# Reading the interface between a helical minibinder and IPG96_02235

The starting design was an 89-residue minibinder with three helices, modelled against the nucleoid-associated protein IPG96_02235 from a Pseudomonadota bacterium.

Target sequence: MSEAERPSFGELVEAAQRMQQEVQRVQLELAEQTVEGSAGGGLVVVRANGRNQLLSVSIDPQLLVASEAAMLQDLLVAATNQALARAAELAQQALTRVAGGMPLRLPGLG

Starting binder: SPQEAFDRAVAKLRALVDFIREAAPGANVSEFEDLVKLAKILYNIFGTMMKLSPAFRRALSRSPRKLADFYRDGKKKLPEMKREARAAA

The two are predicted to dock like this:
């Protein structure tokens, strides 16, 4: 019967549930991957994971004086932004693969 | 290419949002209930993807609102549709 060959709405729900599980698995995997951002030639290094959580900051002791506070702040912002940009790249690559592999039949049949 | 894979993924996701909206007017009660479930699941998926990826956020920016609106409206309509379907039987 030709109607039996079209995906039912229930089958689409199941496919979406599988995709949700895949995304959740990717989120767990991203938590275990690390990236670094640095600024000032390495005076500040920030580590983050693929879920955009900051893990550690390394600061060269020469910046730990009051006269260098403004530079430290600028380098922290720069290194943090770089780390988060790299984390976003990891996440984008993984999510593109999951979304691209989604077993959906569209429009109507997929 | 990585860009082609991204574009295909975005196109599939957009098509699914459009499918939900286009299928709803003709759906019976059981089908409409499934479309509401589908919208909720996709809303959660999009939220995660957009939180973790600025590129998906830019590409799919309107889709979460469409899904959230559909889900809220559908949750309110389902009891009425079920009552009407039973009364018509």
């Amino acid at each position: 019967m030709s109607e039996a060959e079209r995906p039912s709405f229930g089958e689409l729900v199941e496919a979406a549930q599988r995709m949700q599980q895949e995304v959740q698995r990717v989120q767990l995997e991203l938590a275990e991957q690390t990236v670094e951002g640095s600024a000032g030639g390495g005076l500040v290094v920030v580590r983050a994971n693929g879920r955009n959580q900051l893990l550690s900051v390394s600061i060269d002791p020469q910046l730990l004086v009051a006269s260098e506070a403004a530079m430290l702040q600028d380098l922290l912002v720069a290194a943090t932004n770089q780390a988060l940009a790299r984390a976003a790249e990891l996440a984008q690559q993984a999510l593109t693969r999951v979304a691209g592999g989604m077993p959906l039949r569209l429009p109507g049949l997929g | 290419s990585p860009q082609e894979a991204f574009d295909r993924a975005v196109a599939k996701l957009r098509a699914l949002v459009d499918f939900i909206r286009e299928a709803a007017p003709g759906a019976n009660v059981s089908e409409f209930e499934d479309l509401v479930k589908l919208a909720k699941i996709l809303y959660n998926i999009f939220g995660t993807m957009m939180k973790l990826s600025p590129a998906f956020r830019r590409a799919l920016s309107r889709s979460p609102r469409k899904l959230a609106d559909f889900y809220r409206d559908g949750k309110k309509k389902l009891p009425e549709m079920k009552r009407e379907a039973r009364a018509a039987a």

Binder helix 2 ran along the target helix that spans F9 to Q27. At one end, binder E31, D34 and L35 gathered around target F9, and binder L38, I41, I45, T48, M49 and L52 continued the contact strip. From helix 1, binder K12, L16 and F19 met the target loop containing M102, L104 and L106. From helix 3, binder F56 rested on target L95 and T96.

All structures and changes in binding described here were computed, and none was measured. In each round, mutations were made together in the current lead, the best binder so far, and the variant was compared with it.

## The nonpolar patches and their edges

Round 1 changed F to W at position 19 and L to P at position 38, and the variant came out far behind in the prediction. Binder F19 had contacted target F9, L12 and L106, while binder L38 had covered target L12 and V13. The variant could not be placed reliably. Proline probably disrupted helix 2, although the larger tryptophan may also have fitted poorly.

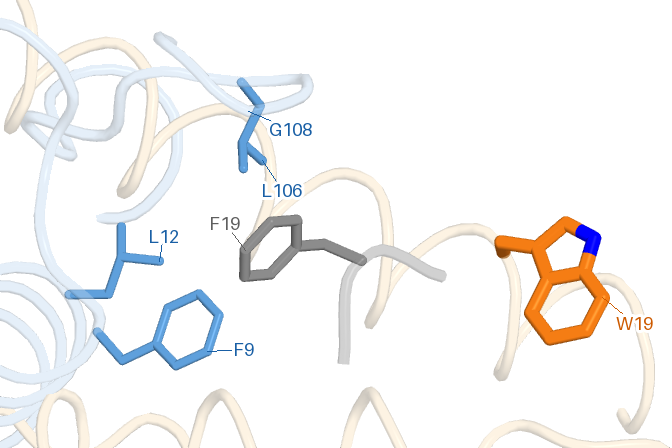
F to W at position 19, overlaid on the lead's pose near target F9, L12 and L106, with the old side chain gray, the new one orange and target residues blue. In every panel, a dashed line is a polar contact in that particular model; a bond that most other predictions lack is treated as absent in the text.

In round 2, A to Q at position 15 and F to N at position 56 were together predicted to be neutral, and neither was kept. Binder Q15 only grazed target L109. Binder N56 gave up the ring's packing on target L95 and T96 and just brushed target Q92. Elsewhere, binder L52 gained target L30 and binder F19 lost target L106, so gains and losses may have balanced.

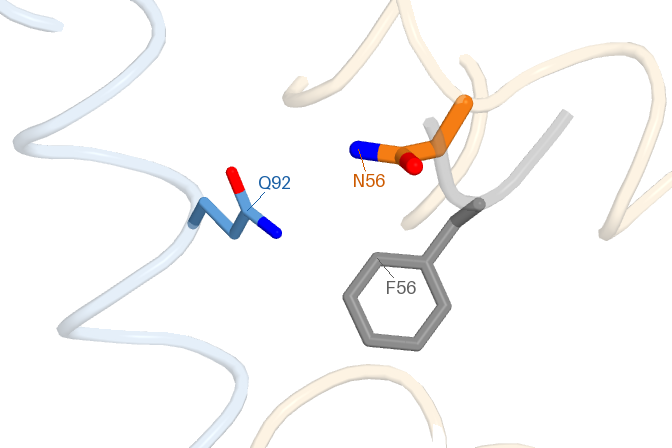
F to N at position 56 beside target Q92, with the old binder laid onto the new pose.

Round 3 combined A to I at position 9 with L to N at position 16, a pair strongly disfavored by the calculation. The binder shifted: its position 9 moved from target A99 to L109, and its position 16 from target L104 and L106 to F9. Binder F19 also lost its packing. A polar amide is plausibly a poor partner for the loop's leucines, though the bulkier isoleucine could have contributed.

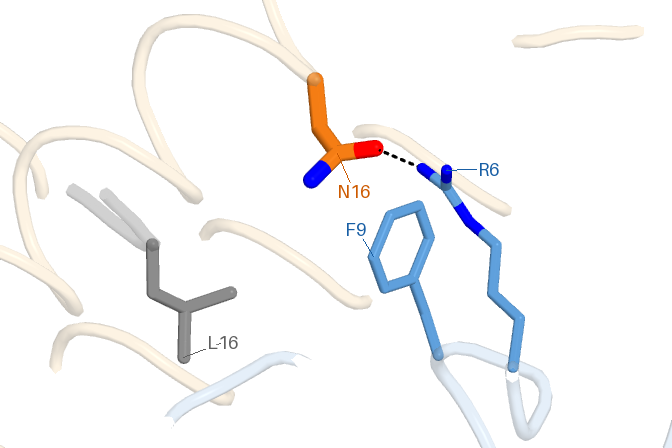
L to N at position 16 near target R6 and F9, with the old binder laid onto the new pose.

## Along helix 2 and the target loop

Round 4 introduced E to W at position 31, N to Q at position 44 and L to E at position 52, and it underperformed badly in silico. No dependable binding mode emerged. Binder L52 had lain against target Q27, R51 and L95, and a carboxylate may be costly to bury there even near an arginine. Tryptophan might also have crowded target F9, the neighbor of binder E31.

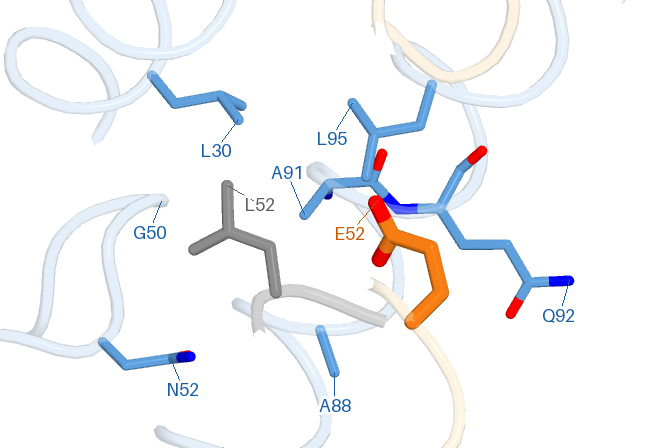
L to E at position 52, overlaid on the lead's pose among target L30, A91, Q92 and L95.

The mutations of round 5, I to G at position 45 and A to G at position 55, were expected to hurt greatly. Binder I45 had packed against target M19 and Q20, whereas binder A55 had only skimmed target Q92. The variant's placement was uncertain. Glycine removes side-chain packing and makes helices less stable, and either effect could have mattered.

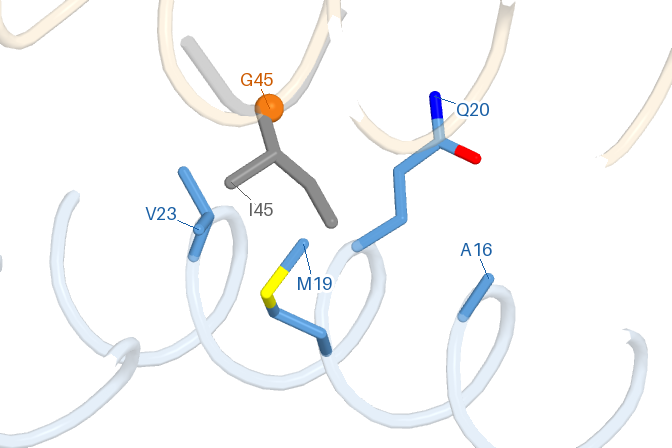
I to G at position 45, with target A16, M19, Q20 and V23.

Round 6 tried E to D at position 31, L to E at position 38 and L to I at position 52, and fell far behind in the prediction. The model found no convincing complex. The most drastic chemical change put a charge where binder L38 had met nonpolar target L12 and V13, but the two milder substitutions also altered contact residues.

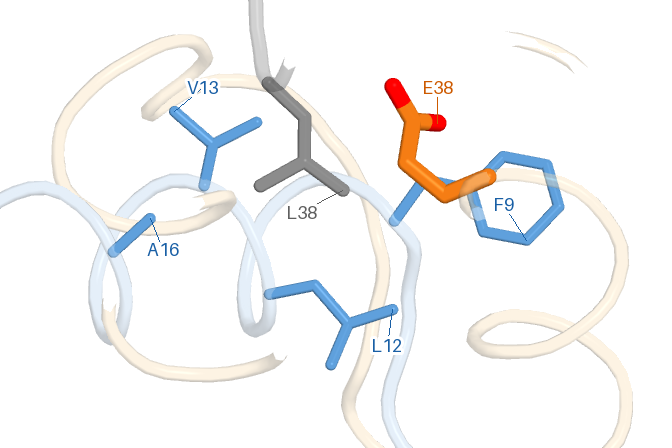
L to E at position 38, overlaid on the lead's pose beside target F9, L12, V13 and A16.

In round 7, L to N at position 16 and I to V at position 41 were predicted to be highly deleterious. Binder L16 had leaned on the target loop, and binder I41 on target A16, Q17 and Q20. The new contacts could not be assigned with confidence, but both mutations removed nonpolar surface, perhaps loosening two regions at once.

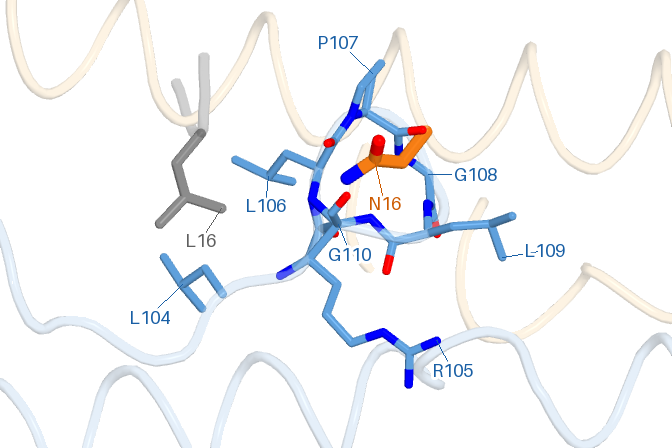
L to N at position 16, overlaid on the lead's pose by target L104, L106, P107 and L109.

Round 8 changed K to S at position 12, L to R at position 16 and L to H at position 52. The calculation strongly disfavored the set and settled on no clear arrangement. Serine was probably too short to keep the hydrogen bond from binder K12 to the backbone of target M102, and both leucines gave way to more polar side chains.

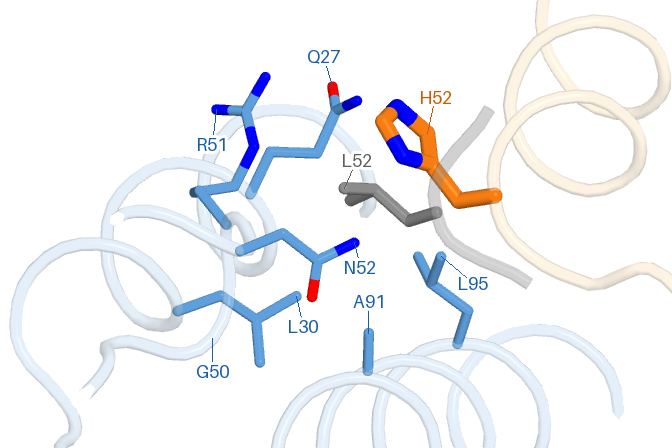
L to H at position 52, with target Q27, L30, R51 and L95.

Round 9 paired A to K at position 27 with E to L at position 31 and underperformed by a wide margin in silico. Binder A27 had sat in a loop without lasting target contact, while binder E31 had touched target F9. Leucine might seem a natural partner for that ring, yet no trustworthy pose resulted. The old contacts did not explain the loss.

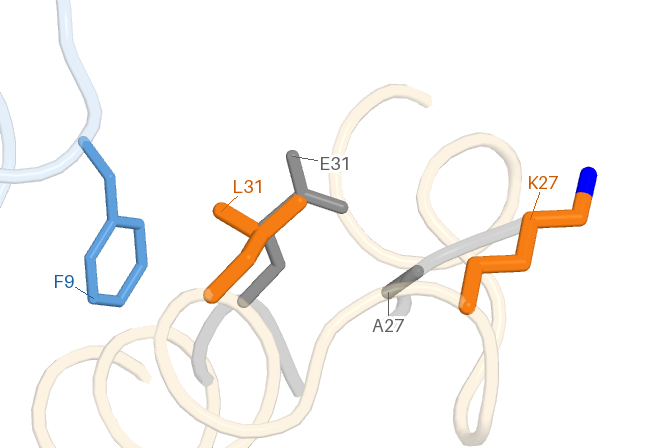
E to L at position 31 and A to K at position 27, with target F9.

Round 10 brought A to R at position 23, I to R at position 45 and L to P at position 52, together expected to hurt severely. The binder's position became unclear. Arginine put a charge where binder I45 had met target M19, and proline likely distorted the end of helix 2. Binder A23 had made only glancing contact with target F9.

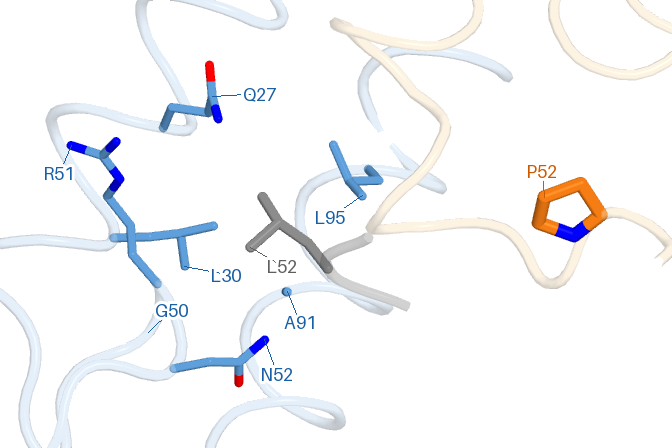
L to P at position 52, overlaid on the lead's pose near target Q27, L30, R51 and L95.

## The flanks and center of the helical face

In round 11, F to Y at position 6, A to V at position 9 and F to P at position 56 came out about level in the prediction and were not carried forward. In a shifted pose, binder Y6 reached target L95, binder V9 stayed on target A99, and binder P56 had no steady partner. Binder A5 also gained target L95, so helix 1 may have made up for the missing ring.

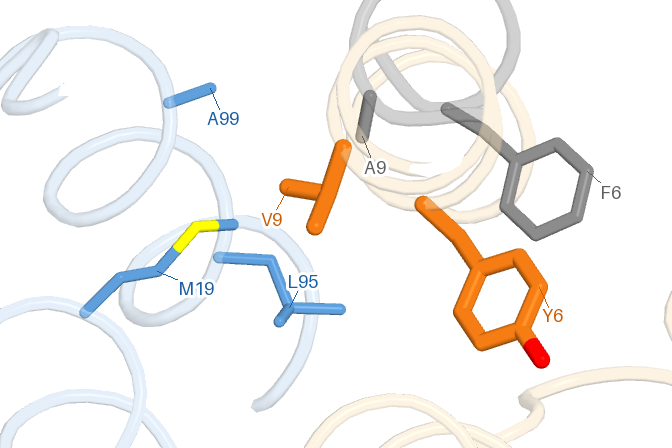
A to V at position 9 and F to Y at position 6 near target M19, L95 and A99, with the old binder laid onto the new pose.

Round 12 made A to L at position 23 and N to Y at position 44, and the pair was predicted to be very deleterious. Binder A23 and N44 had been just within reach of target F9 and Q20, respectively. Enlarging them gave no well-defined complex, which suggests that a light contact need not mean there is room to fill.

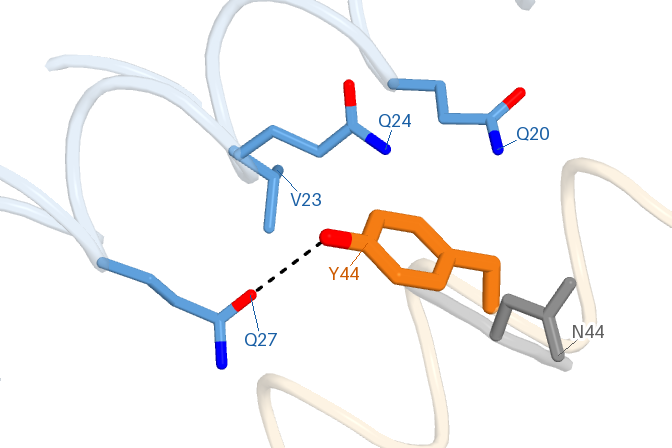
N to Y at position 44, with target Q20, V23, Q24 and Q27.

With D to V at position 34, I to Y at position 41 and L to F at position 52, round 13 was heavily disfavored by the calculation. Its geometry was unresolved. Valine could not reproduce a side-chain hydrogen bond from binder D34 to the backbone of target G10, and the aromatic rings may have been too large for sites that had held isoleucine and leucine.

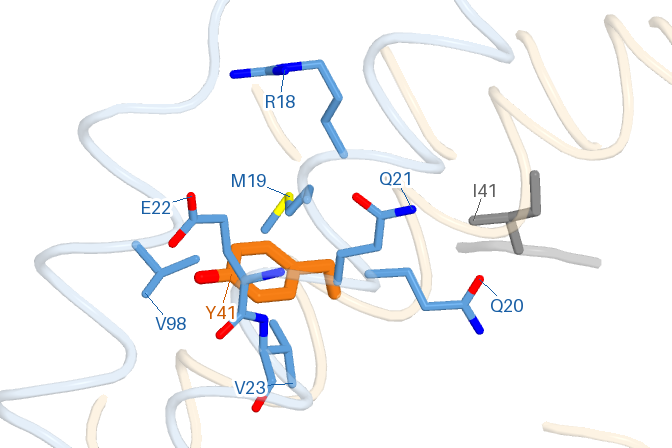
I to Y at position 41, overlaid on the lead's pose near target M19, Q20 and V23.

## The ends of helix 2 and the neighboring helices

Round 14 changed K to E at position 51 and Y to H at position 71. It came out ahead in the prediction and replaced the starting design as the current lead. Neither old residue had held a steady contact; binder E51 now brushed target Q27, and binder H71 stayed off the interface. Elsewhere, binder E31 gained a salt bridge to target R6, binder L13 reached target A99, and binder L52 reached target L30. Reversing the charge may have suited nearby target R51, but the two mutations were not tested separately.

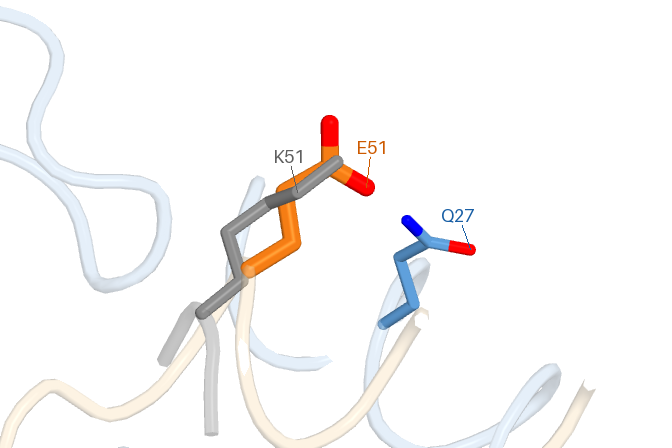
K to E at position 51, with target Q27.

Round 15 added L to N at position 16, A to G at position 68 and K to R at position 82, and it greatly underperformed the new lead in silico. No reliable docking was found. Of the three residues, only binder L16 had been in steady contact, with target L104. Asparagine at position 16 had now featured in three large predicted losses, making it the main suspect, although glycine may have weakened helix 3.

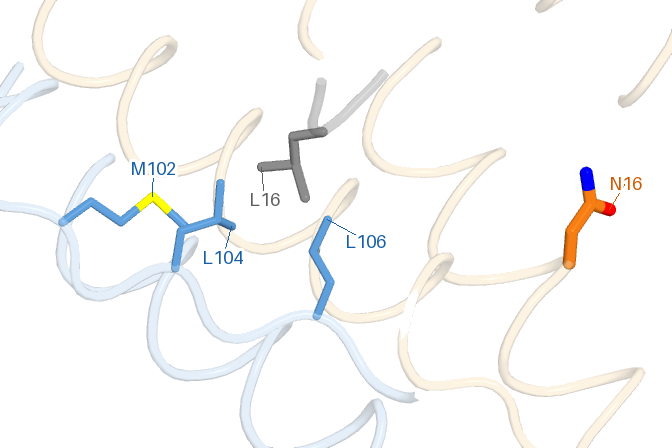
L to N at position 16, overlaid on the lead's pose beside target M102, L104 and L106.

In round 16, E to V at position 31 and S to A at position 53 were expected to hurt substantially. Binder V31 still touched target F9 but could not form the salt bridge to target R6, while binder A53 kept the same faint contacts as serine. Binder K12 also lost its hydrogen bond to target M102, and binder F19 and F56 lost some packing. Position 31 therefore seemed to supply more than contact with the ring.

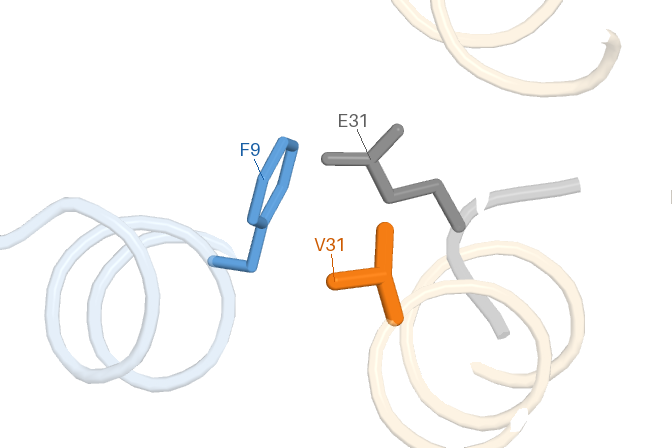
E to V at position 31 beside target F9, with the old binder laid onto the new pose.

Round 17 combined P to A at position 54, P to R at position 79 and K to R at position 82. The set was predicted to be beneficial, and all three entered the current lead. Binder A54 lost the proline's contact with target A88, binder F56 traded target T96 for Q92, and neither arginine held on to the target. These contacts offered little explanation, but removing two prolines may have improved helix 3.

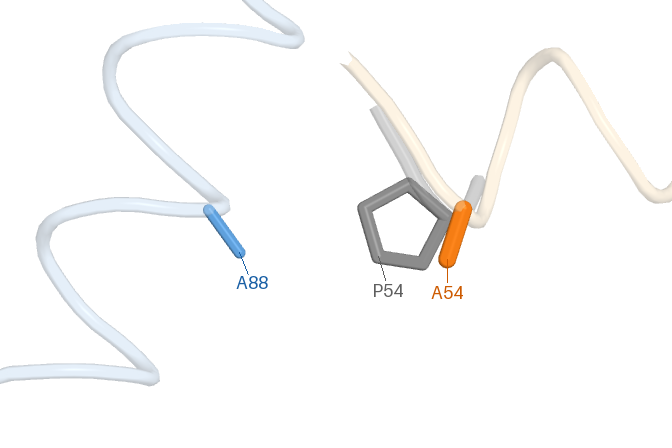
P to A at position 54, with target A88.

Round 18 tested L to Y at position 13 and L to I at position 52, which came out far behind in the prediction and were dropped. The pose shifted, and binder Y13 lost the leucine's packing on target M19 and A99. Binder I52 kept target L95 and gained target A91, but let go of target Q27, L30 and R51. Tyrosine may have been too bulky, and isoleucine, which branches nearer the backbone, may have matched its site less well.

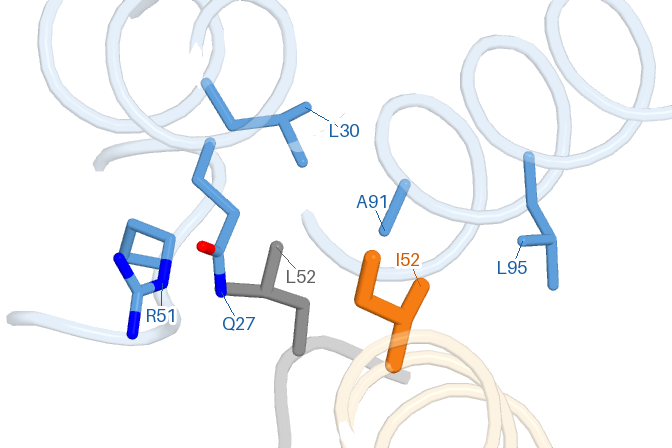
L to I at position 52, with target Q27, L30, R51, A91 and L95.

## The interface as a whole

The best design was the lead from round 17, which far outperformed the starting design in silico. It carried K to E at position 51, P to A at position 54, Y to H at position 71, P to R at position 79 and K to R at position 82. Its interface was predicted with confidence and included a salt bridge from binder E51 to target R51.

Final binder: SPQEAFDRAVAKLRALVDFIREAAPGANVSEFEDLVKLAKILYNIFGTMMELSAAFRRALSRSPRKLADFHRDGKKKLREMRREARAAA

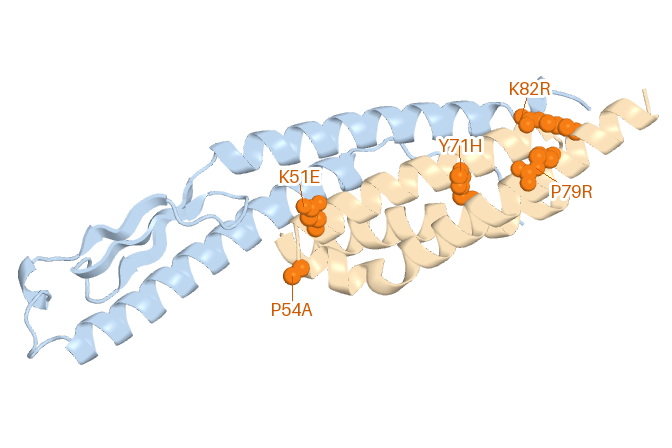
The whole final complex, with the target pale blue, the binder pale orange and side chains that differ from the start as orange spheres.

For this target, the predictions favored a continuous nonpolar face. Binder L13, L16 and F19 covered target M19, A99, the M102 to L109 loop and F9, while binder L38, I41, I45 and L52 followed the target helix from L12 to L30. Every variant that replaced binder L16 or L52 fell far behind, though always alongside other mutations. Binder F56 appeared more tolerant of change.

Around that face, the favored design had glutamates at binder positions 31 and 51, opposite target R6 and R51, and a lysine at binder position 12 reaching the target backbone. The calculations argued against replacing binder E31 and against putting charge, glycine, proline or larger rings into the nonpolar strip. They favored leaving that strip intact while adjusting charge at its rim and replacing prolines in the supporting helix.